# Designing a nanobody against an Enterobacterales transcriptional regulator

The target is a transcriptional regulator from Enterobacterales, possibly just one domain of it: MKLTTHKELHDKWMKDPEYRAAYEEETRKERLQETLQQWREHAGLTRQEIAKIMGVNASTVSRMESNVDKASINTLARYAKACGVENPIIAL

The starting nanobody, numbered sequentially along its chain, is: QVQLQESGGGLVQAGGSLRLSCTVSGRLGSMSFIGWFRQAAGKGREFVAAMWWARGRTYHTDSVKGRFTISKDSAKNTMYLQMNSLKPEDTAVYYCAHWSMLDVYSDDEEGFNWGQGTQVTVSS

This is the structural model for those sequences.
């Protein structure tokens, strides 16, 4: 009985450069977001508390997290420091 | 989670046409796909066609290429499947589905979020 799976379509469509590029870009963004979330959770801090340490409002932190792949290295370093991470390591 | 409502199924003579609709409720992300699958009696659900919603890029299974066209009306959050030159072997329950390309390796083995289906019957 033939049954099409998500993985089957995905593997076929990864040969399309546009599909592949978007997938790789979004999975990288997700990894970065997970890293920041892990730092914040280990610190036991809310976004409001991180924002206060960084000298910005909470909505600025939320927007940066949502667009983390567009954040500068300096911004990521300030976020890490606010979370108590002195030598941050990011896998891309 | 998005919700899907199909419509437009029915009985049609071979060589005829039908247009299916799938209305989407909820938010669609930039990596969302909306697509059509079909299930003939005694068979598994097979891919028919899909659209990468944000980009408008489309994909079709080979057996419907040139006969079926997928399109959307973004204002109505509705996807259409225009089925032309219908054959008896196109007879099936047609399901609308939603998925994100990012969920392909998740623990959720279902992978697709399904509508309730609409019957298409093509008589000879």
């Amino acid at each position: 009985m033939k049954l099409t799976t998500h993985k089957e379509l995905h593997d076929k469509w990864m040969k399309d450069p546009e599909y592949r590029a978007a997938y790789e870009e979004e999975t990288r963004k997700e990894r970065l977001q997970e890293t920041l979330q892990q730092w914040r959770e280990h610190a036991g801090l809310t976004r409001q508390e991180i924002a206060k340490i960084m000298g910005v409002n909470a909505s600025t932190v939320s927007r940066m997290e949502s667009n983390v792949d567009k954040a500068s290295i300096n911004t990521l370093a300030r976020y890490a420091k606010a979370c108590g991470v002195e030598n941050p390591i990011i896998a891309l | 989670q998005v919700q899907l409502q199909e419509s437009g199924g029915g009985l049609v003579q071979a060589g005829g046409s039908l247009r299916l609709s799938c209305t989407v409720s909820g938010r669609l992300g930039s990596m969302s796909f909306i697509g059509w699958f079909r299930q003939a009696a005694g068979k598994g659900r097979e891919f028919v066609a899909a659209m990468w919603w944000a980009r408008g890029r489309t994909y079709h299974t080979d057996s419907v290429k040139g006969r079926f066209t997928i399109s959307k009306d973004s204002a109505k959050n509705t996807m259409y499947l225009q089925m032309n030159s219908l054959k008896p072997e196109d007879t099936a329950v047609y399901y609308c589905a939603h998925w994100s390309m990012l969920d392909v390796y998740s623990d959720d083995e279902e992978g697709f979020n399904w509508g309730q289906g609409t019957q298409v019957t093509v008589s000879s």

Every structure and effect on binding here is a computed estimate, and none has been measured.

## The CDRs and the target's helices

Q: What does F33I+W99Y+S100D+L102E do? In the binder's CDR1, F33 rests on target W13 and Y19. In CDR3, W99 covers target H6 and W13, S100 grazes H6, and L102 meets Y23 and E26.

A: The candidate comes out behind the start in the prediction, with no reliable pose. Shrinking two aromatics and placing a carboxylate near target E26 are both plausible costs.

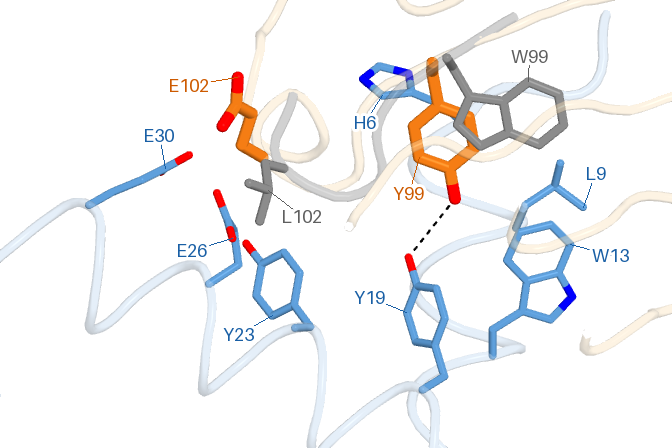
W99Y and L102E near target H6, W13, Y23 and E26, with old side chains gray, new ones orange and target residues blue. Only one of the repeated predictions is pictured each time, with dashes for its possible hydrogen bonds; some don't hold up in repeat predictions, and the text doesn't count them.

Q: What about F33D+W99N+M101N? Binder M101 lies against target Y19 and Y23, so all three old residues touch rings.

A: The calculation strongly disfavors it and finds no dependable pose. Small polar groups probably cover this aromatic surface poorly.

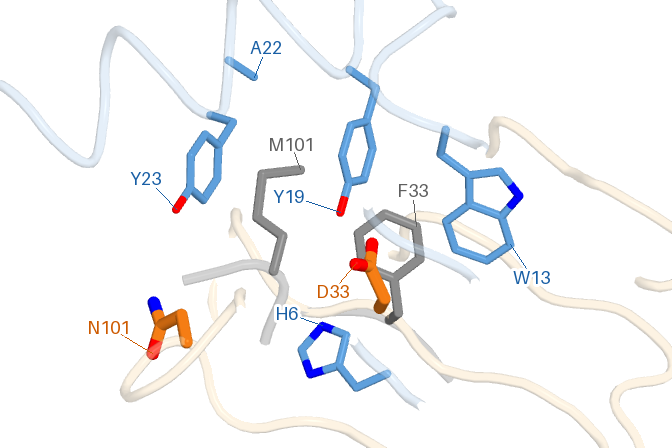
M101N and F33D, laid onto the earlier pose, near target W13, Y19 and Y23.

Q: How does M101E+Y105W fare, replacing that methionine and the CDR3 tyrosine on target K7?

A: It comes out behind. E101 hydrogen-bonds to target H6, H10 and Y19, and W105 meets H6, but binder L102 and V104 lose contacts. The new bonds may not repay the cost of partly burying a charge.

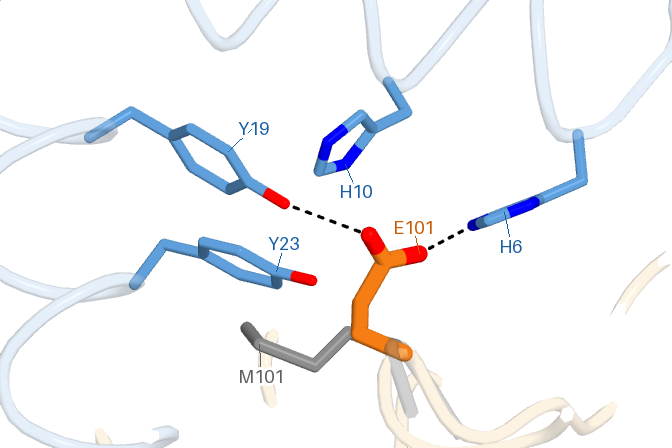
M101E near target H6, H10, Y19 and Y23, with the old binder laid onto the new pose.

Q: What follows from Y59M+S100G+D103N+F112Y? Binder Y59, in CDR2, touches target W13 and hydrogen-bonds to D16. In CDR3, S100 and D103 skim target H6, while F112 covers T5, H6 and L9.

A: The prediction is about level. Y112 hydrogen-bonds to target H6 and M59 meets K12 and W13, but the pose shifts and the framework loses its backbone bonds to target T4. Gains and losses may cancel.

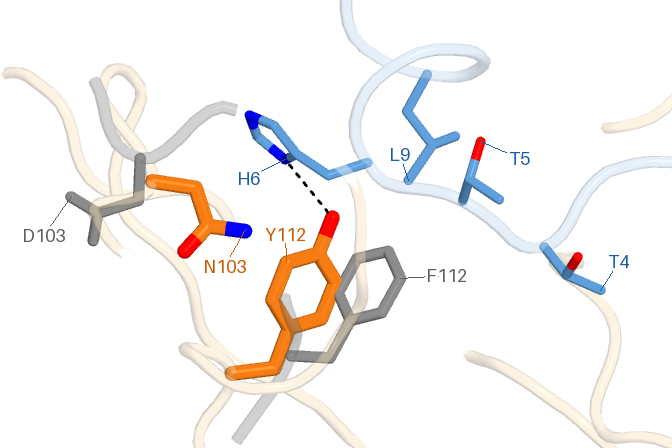
F112Y and D103N near target T4, T5, H6 and L9.

Q: And Y105I+G111D+F112Y? Binder Y105 leans on target K7, G111 brushes H6, and F112 covers T5, H6 and L9.

A: Again, little changes in the prediction. Y112 reaches target L3 and bonds to the backbone of T4 and H6, while I105 finds no steady partner. Binder F33 also leaves target Y19, perhaps offsetting the gain.

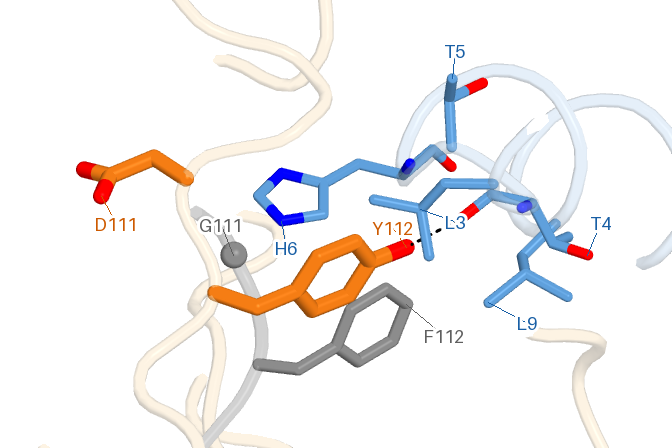
F112Y and G111D near target L3, T4, T5 and H6.

Q: Where does S30L+R57V+M101F+G111A land? Binder R57, in CDR2, forms salt bridges with target D16 and E18, and M101 touches Y19 and Y23. S30 and G111 only graze target E26 and H6.

A: Far behind in the prediction, without a trustworthy pose. Valine cannot pair with acids, and a rigid ring may fit poorly where methionine bends, but neither edit is tested alone.

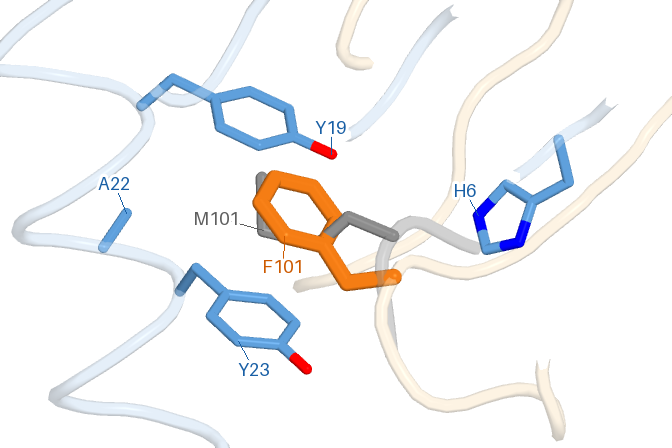
M101F near target H6, Y19, A22 and Y23.

Q: What if two side chains grow, in F33Y+V104L? Binder F33 touches target W13 and Y19, while V104 sits among H6, K7, H10 and Y23.

A: The calculation disfavors the pair. Crowding is possible, though there is no reliable pose to show it.

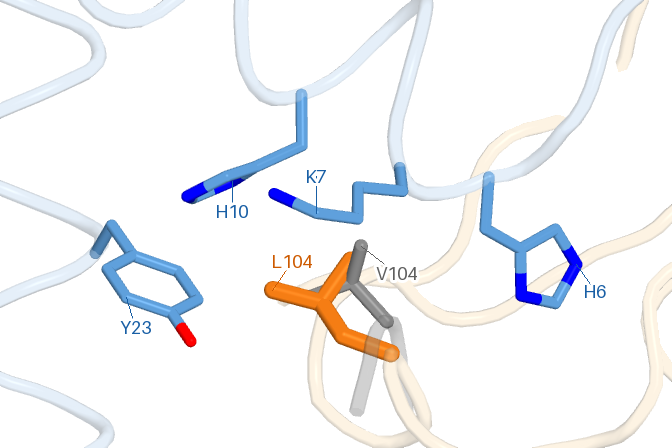
V104L near target H6, K7, H10 and Y23.

Q: What if that valine shrinks and its neighbor on target K7 turns acidic, in V104A+Y105D?

A: The candidate is roughly even with the start. Neither new residue holds a steady contact, suggesting that the old ones contribute less than their positions imply.

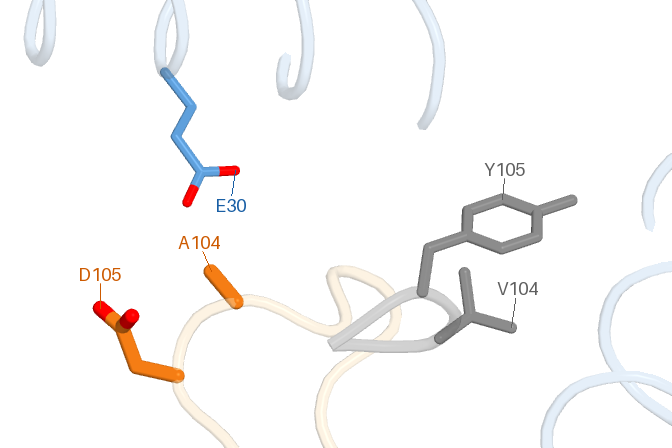
V104A and Y105D with target E30, the old binder laid onto the new pose.

Q: How about R55V+S100N+L102A+V104I? Binder R55, in CDR2, pairs with target E18. S100 skims target H6, L102 meets Y23 and E26, and V104 occupies the site beside H10.

A: The calculation has no clear preference, so the start remains the best design so far. V55 moves to target E26, and A102 and I104 touch little. New packing by binder M31 and W52 on target Y23 may compensate.

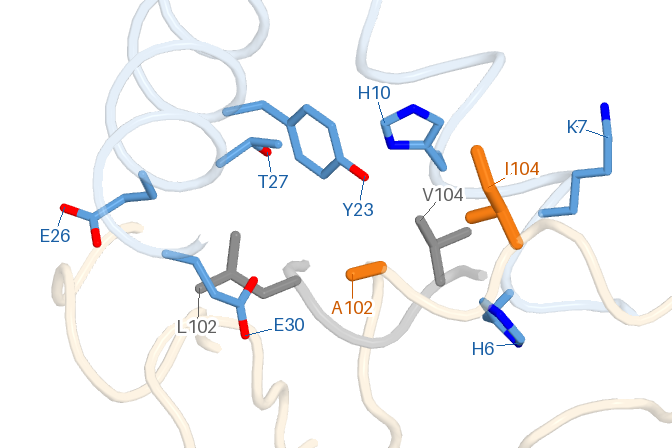
V104I and L102A near target H6, H10, Y23 and E26.

## The acidic patches and the N-terminal segment

Q: What comes of M31R+R57K+G111A? Binder M31, in CDR1, lies on target A22 and E26, R57 bridges D16 and E18, and G111 brushes H6.

A: It comes out ahead in the prediction, and all three edits carry forward. R31 forms salt bridges with target E26 and E30, K57 keeps both acidic partners, and A111 settles against H6. Matching charge to the acidic helix is a likely contributor, though not isolated.

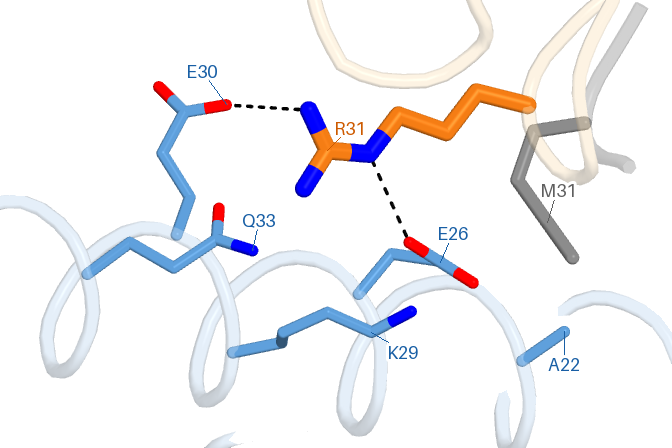
M31R near target A22, E26 and E30.

Q: Now try S106A+D108E+F112Y, all in CDR3. Binder S106 has no steady partner, D108 touches target T5, and F112 touches T5 and H6. What happens?

A: It about ties with the best design so far. E108 stays on target T5, while Y112 adds L3 and bonds to the backbone of T4, T5 and H6. The contacts do not explain why this brings no gain.

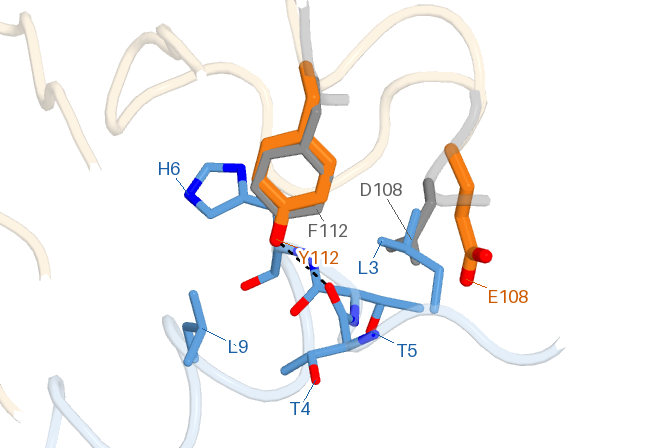
F112Y and D108E near target L3, T4, T5 and H6.

Q: What of S30K+S100D+Y105D+S106E? Binder S30 now hydrogen-bonds to target E26. S100 and Y105 make only glancing contact around target H6 and K7, and S106 has no lasting partner.

A: The calculation favors it, making it the best design so far. The new residues hardly touch the target, though binder W99 gains a hydrogen bond to target H6 and R31 loses its E26 bridge. Longer-range attraction, of K30 to the acidic helix and the new acids to target K7, is one possible explanation.

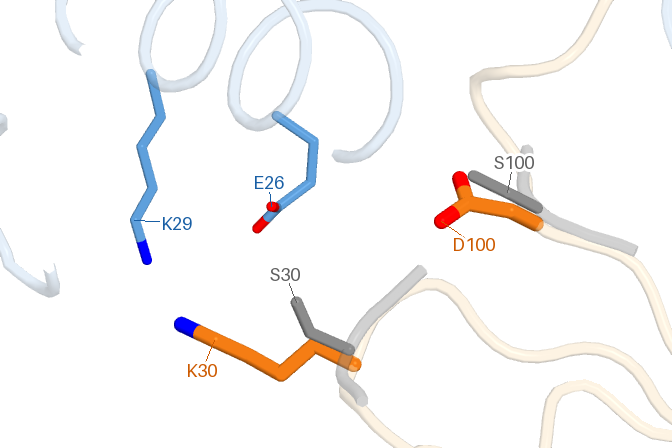
S30K and S100D with target E26 and K29.

## The aromatic patch and its borders

Q: What does K30G+F33Y+Y59I+L102A bring? Binder K30 skims target E26, F33 and Y59 share W13, and L102 now spans Y23, E26, T27 and E30.

A: It falls far behind in the prediction. Y33 hydrogen-bonds to target Y19 and I59 meets L9 and W13, but A102 scarcely reaches Y23. The pose shifts and the framework's bonds to target T4 break. Since L102A and the loss of those bonds have been tolerated before, the combination may be responsible.

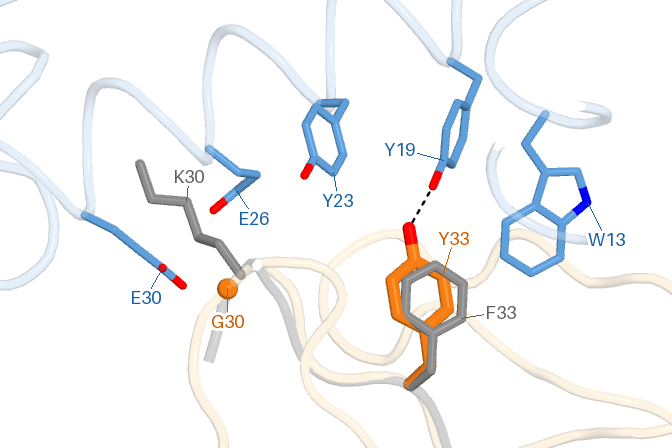
F33Y and K30G near target W13, Y19, E26 and E30, with the old binder laid onto the new pose.

Q: And W52N+F112Y? Binder W52, in CDR2, covers target E18, Y19 and A22, and F112 touches T5 and H6.

A: This candidate comes out ahead, and both edits are kept. Y112 again reaches target L3 and bonds to the T4–H6 backbone. N52 only grazes target A22, while binder R55 leaves E18 to lie on A22 and pair with E25. Earlier candidates with F112Y only tied, so the room freed by removing tryptophan may matter.

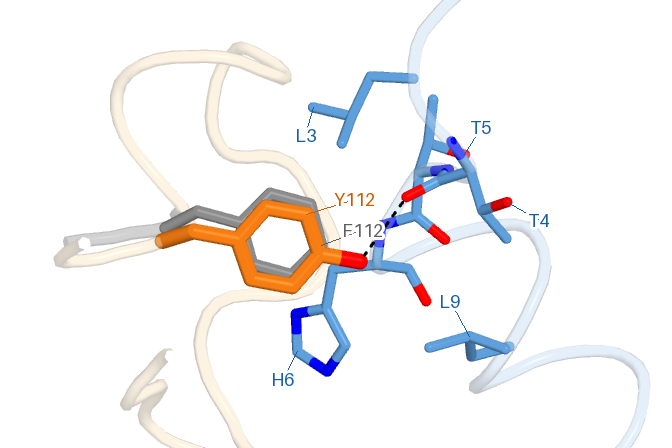
F112Y near target L3, T4, T5 and H6.

Q: How does R31S+F33I+D100Y+Y112L compare? Binder R31 pairs with target E30, F33 touches W13 and Y19, D100 skims H6, and Y112 holds L3 through H6.

A: It is disfavored by the calculation. S31 keeps only target E26, I33 only W13 and L112 only H6, while Y100 has no steady partner. Losing a salt bridge, ring packing and backbone bonds together probably explains it.

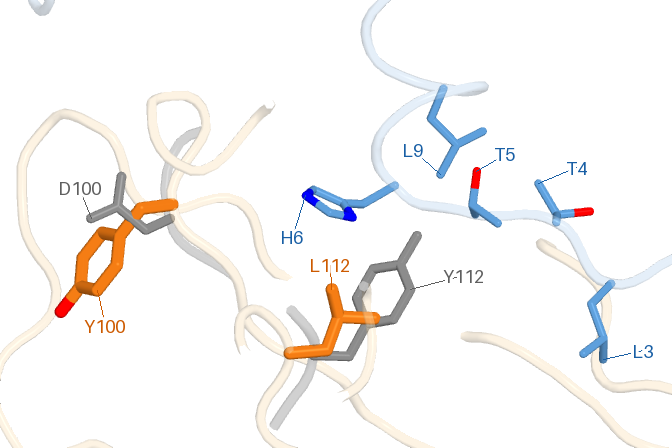
Y112L and D100Y near target L3, T4, T5 and H6.

Q: What about K30R+M101I+V104A? Binder K30 brushes target E25 and E26, M101 lies on Y19, A22 and Y23, and V104 meets K7, H10 and Y23.

A: The prediction barely moves, so the edits are not kept. I101 preserves the hydrophobic packing, and A104 retains target H10. R30 pairs with target E26 and D69 but approaches K29 and K70, and binder K57 loses its salt bridges, so the charge effects may balance.

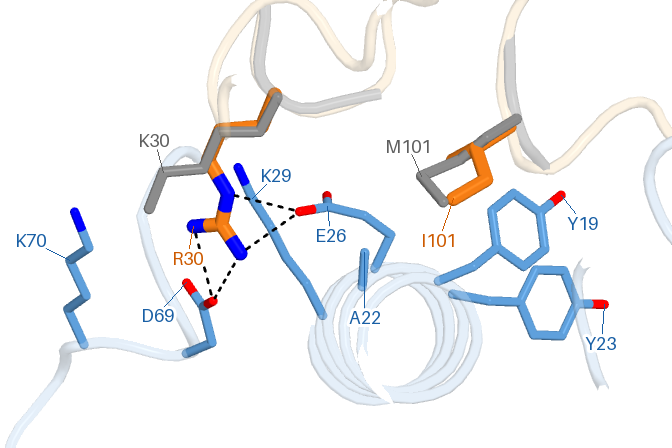
M101I and K30R near target Y19, Y23, E26, K29, D69 and K70.

Q: Where does M101P+D108A stand? Binder M101 spans target Y19, A22 and Y23, and D108 touches T5.

A: Behind the best design so far in the prediction. A108 stays on target T5, but P101 keeps only Y23, and binder W99 and D103 lose their hydrogen bonds to H6. Proline probably covers too little surface and constrains the loop.

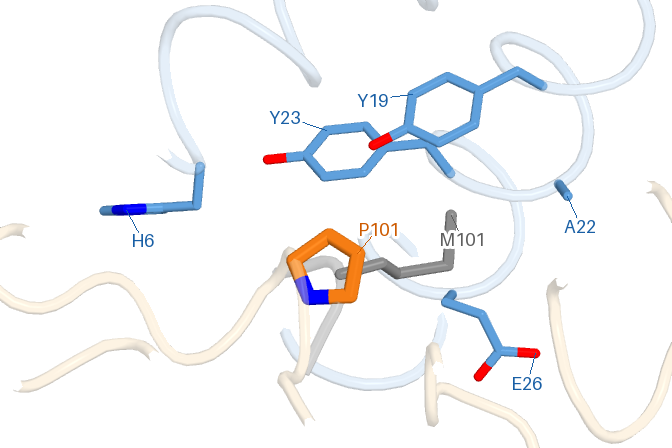
M101P near target H6, Y19, A22 and Y23.

Q: What does F33L+Y59R+D103S+V104T do? Binder F33 and Y59 both touch target W13 and Y19, D103 bonds to H6 through backbone, and V104 meets K7, H10 and Y23.

A: The calculation disfavors it. R59 keeps both rings and pairs with target D16, but binder K57 loses that partner. L33, S103 and T104 make little contact, so an exchanged salt bridge seemingly cannot offset thinner packing.

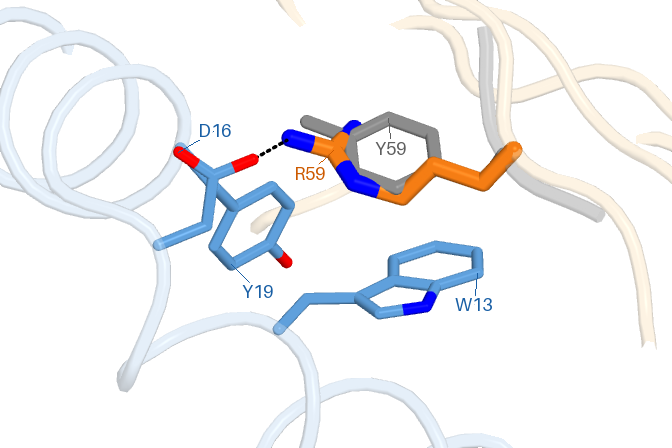
Y59R near target W13, D16 and Y19.

## The whole interface

The best design overall carries S30K+M31R+W52N+R57K+S100D+Y105D+S106E+G111A+F112Y. It comes out far ahead of the start in the prediction, and its modelled interface is moderately confident.

Its sequence is: QVQLQESGGGLVQAGGSLRLSCTVSGRLGKRSFIGWFRQAAGKGREFVAAMNWARGKTYHTDSVKGRFTISKDSAKNTMYLQMNSLKPEDTAVYYCAHWDMLDVDEDDEEAYNWGQGTQVTVSS

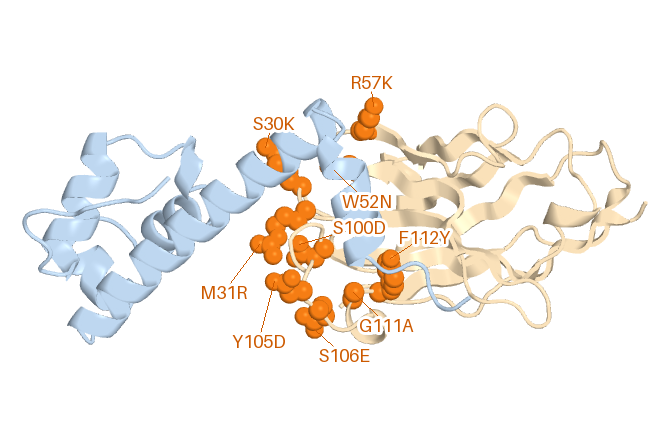
The final complex, with the target pale blue, the binder pale orange and side chains that differ from the start as orange spheres.

The predictions favor a hydrophobic center over target W13, Y19 and Y23, built from binder F33, F47, Y59, W99, M101 and L102. Every candidate replacing F33 or W99 comes out behind, though always with other edits present. Position 101 appears to need an aliphatic side chain, methionine or isoleucine.

Around that center, they favor positive side chains at binder 31, 55 and 57, facing target E25, E26, E30, D16 and E18. On the target's N-terminal segment, framework R45 and F47 bond to T4, and a tyrosine at binder 112 holds the T4–H6 backbone, an edit favored only alongside the small N52. Binder 100, 105 and 106 accept acids, and 104 tolerates alanine.

The changes to avoid, by these predictions, are polar residues, proline or phenylalanine at 101, disturbing the aromatics at 33 and 99, and giving up central packing for an extra hydrogen bond or salt bridge.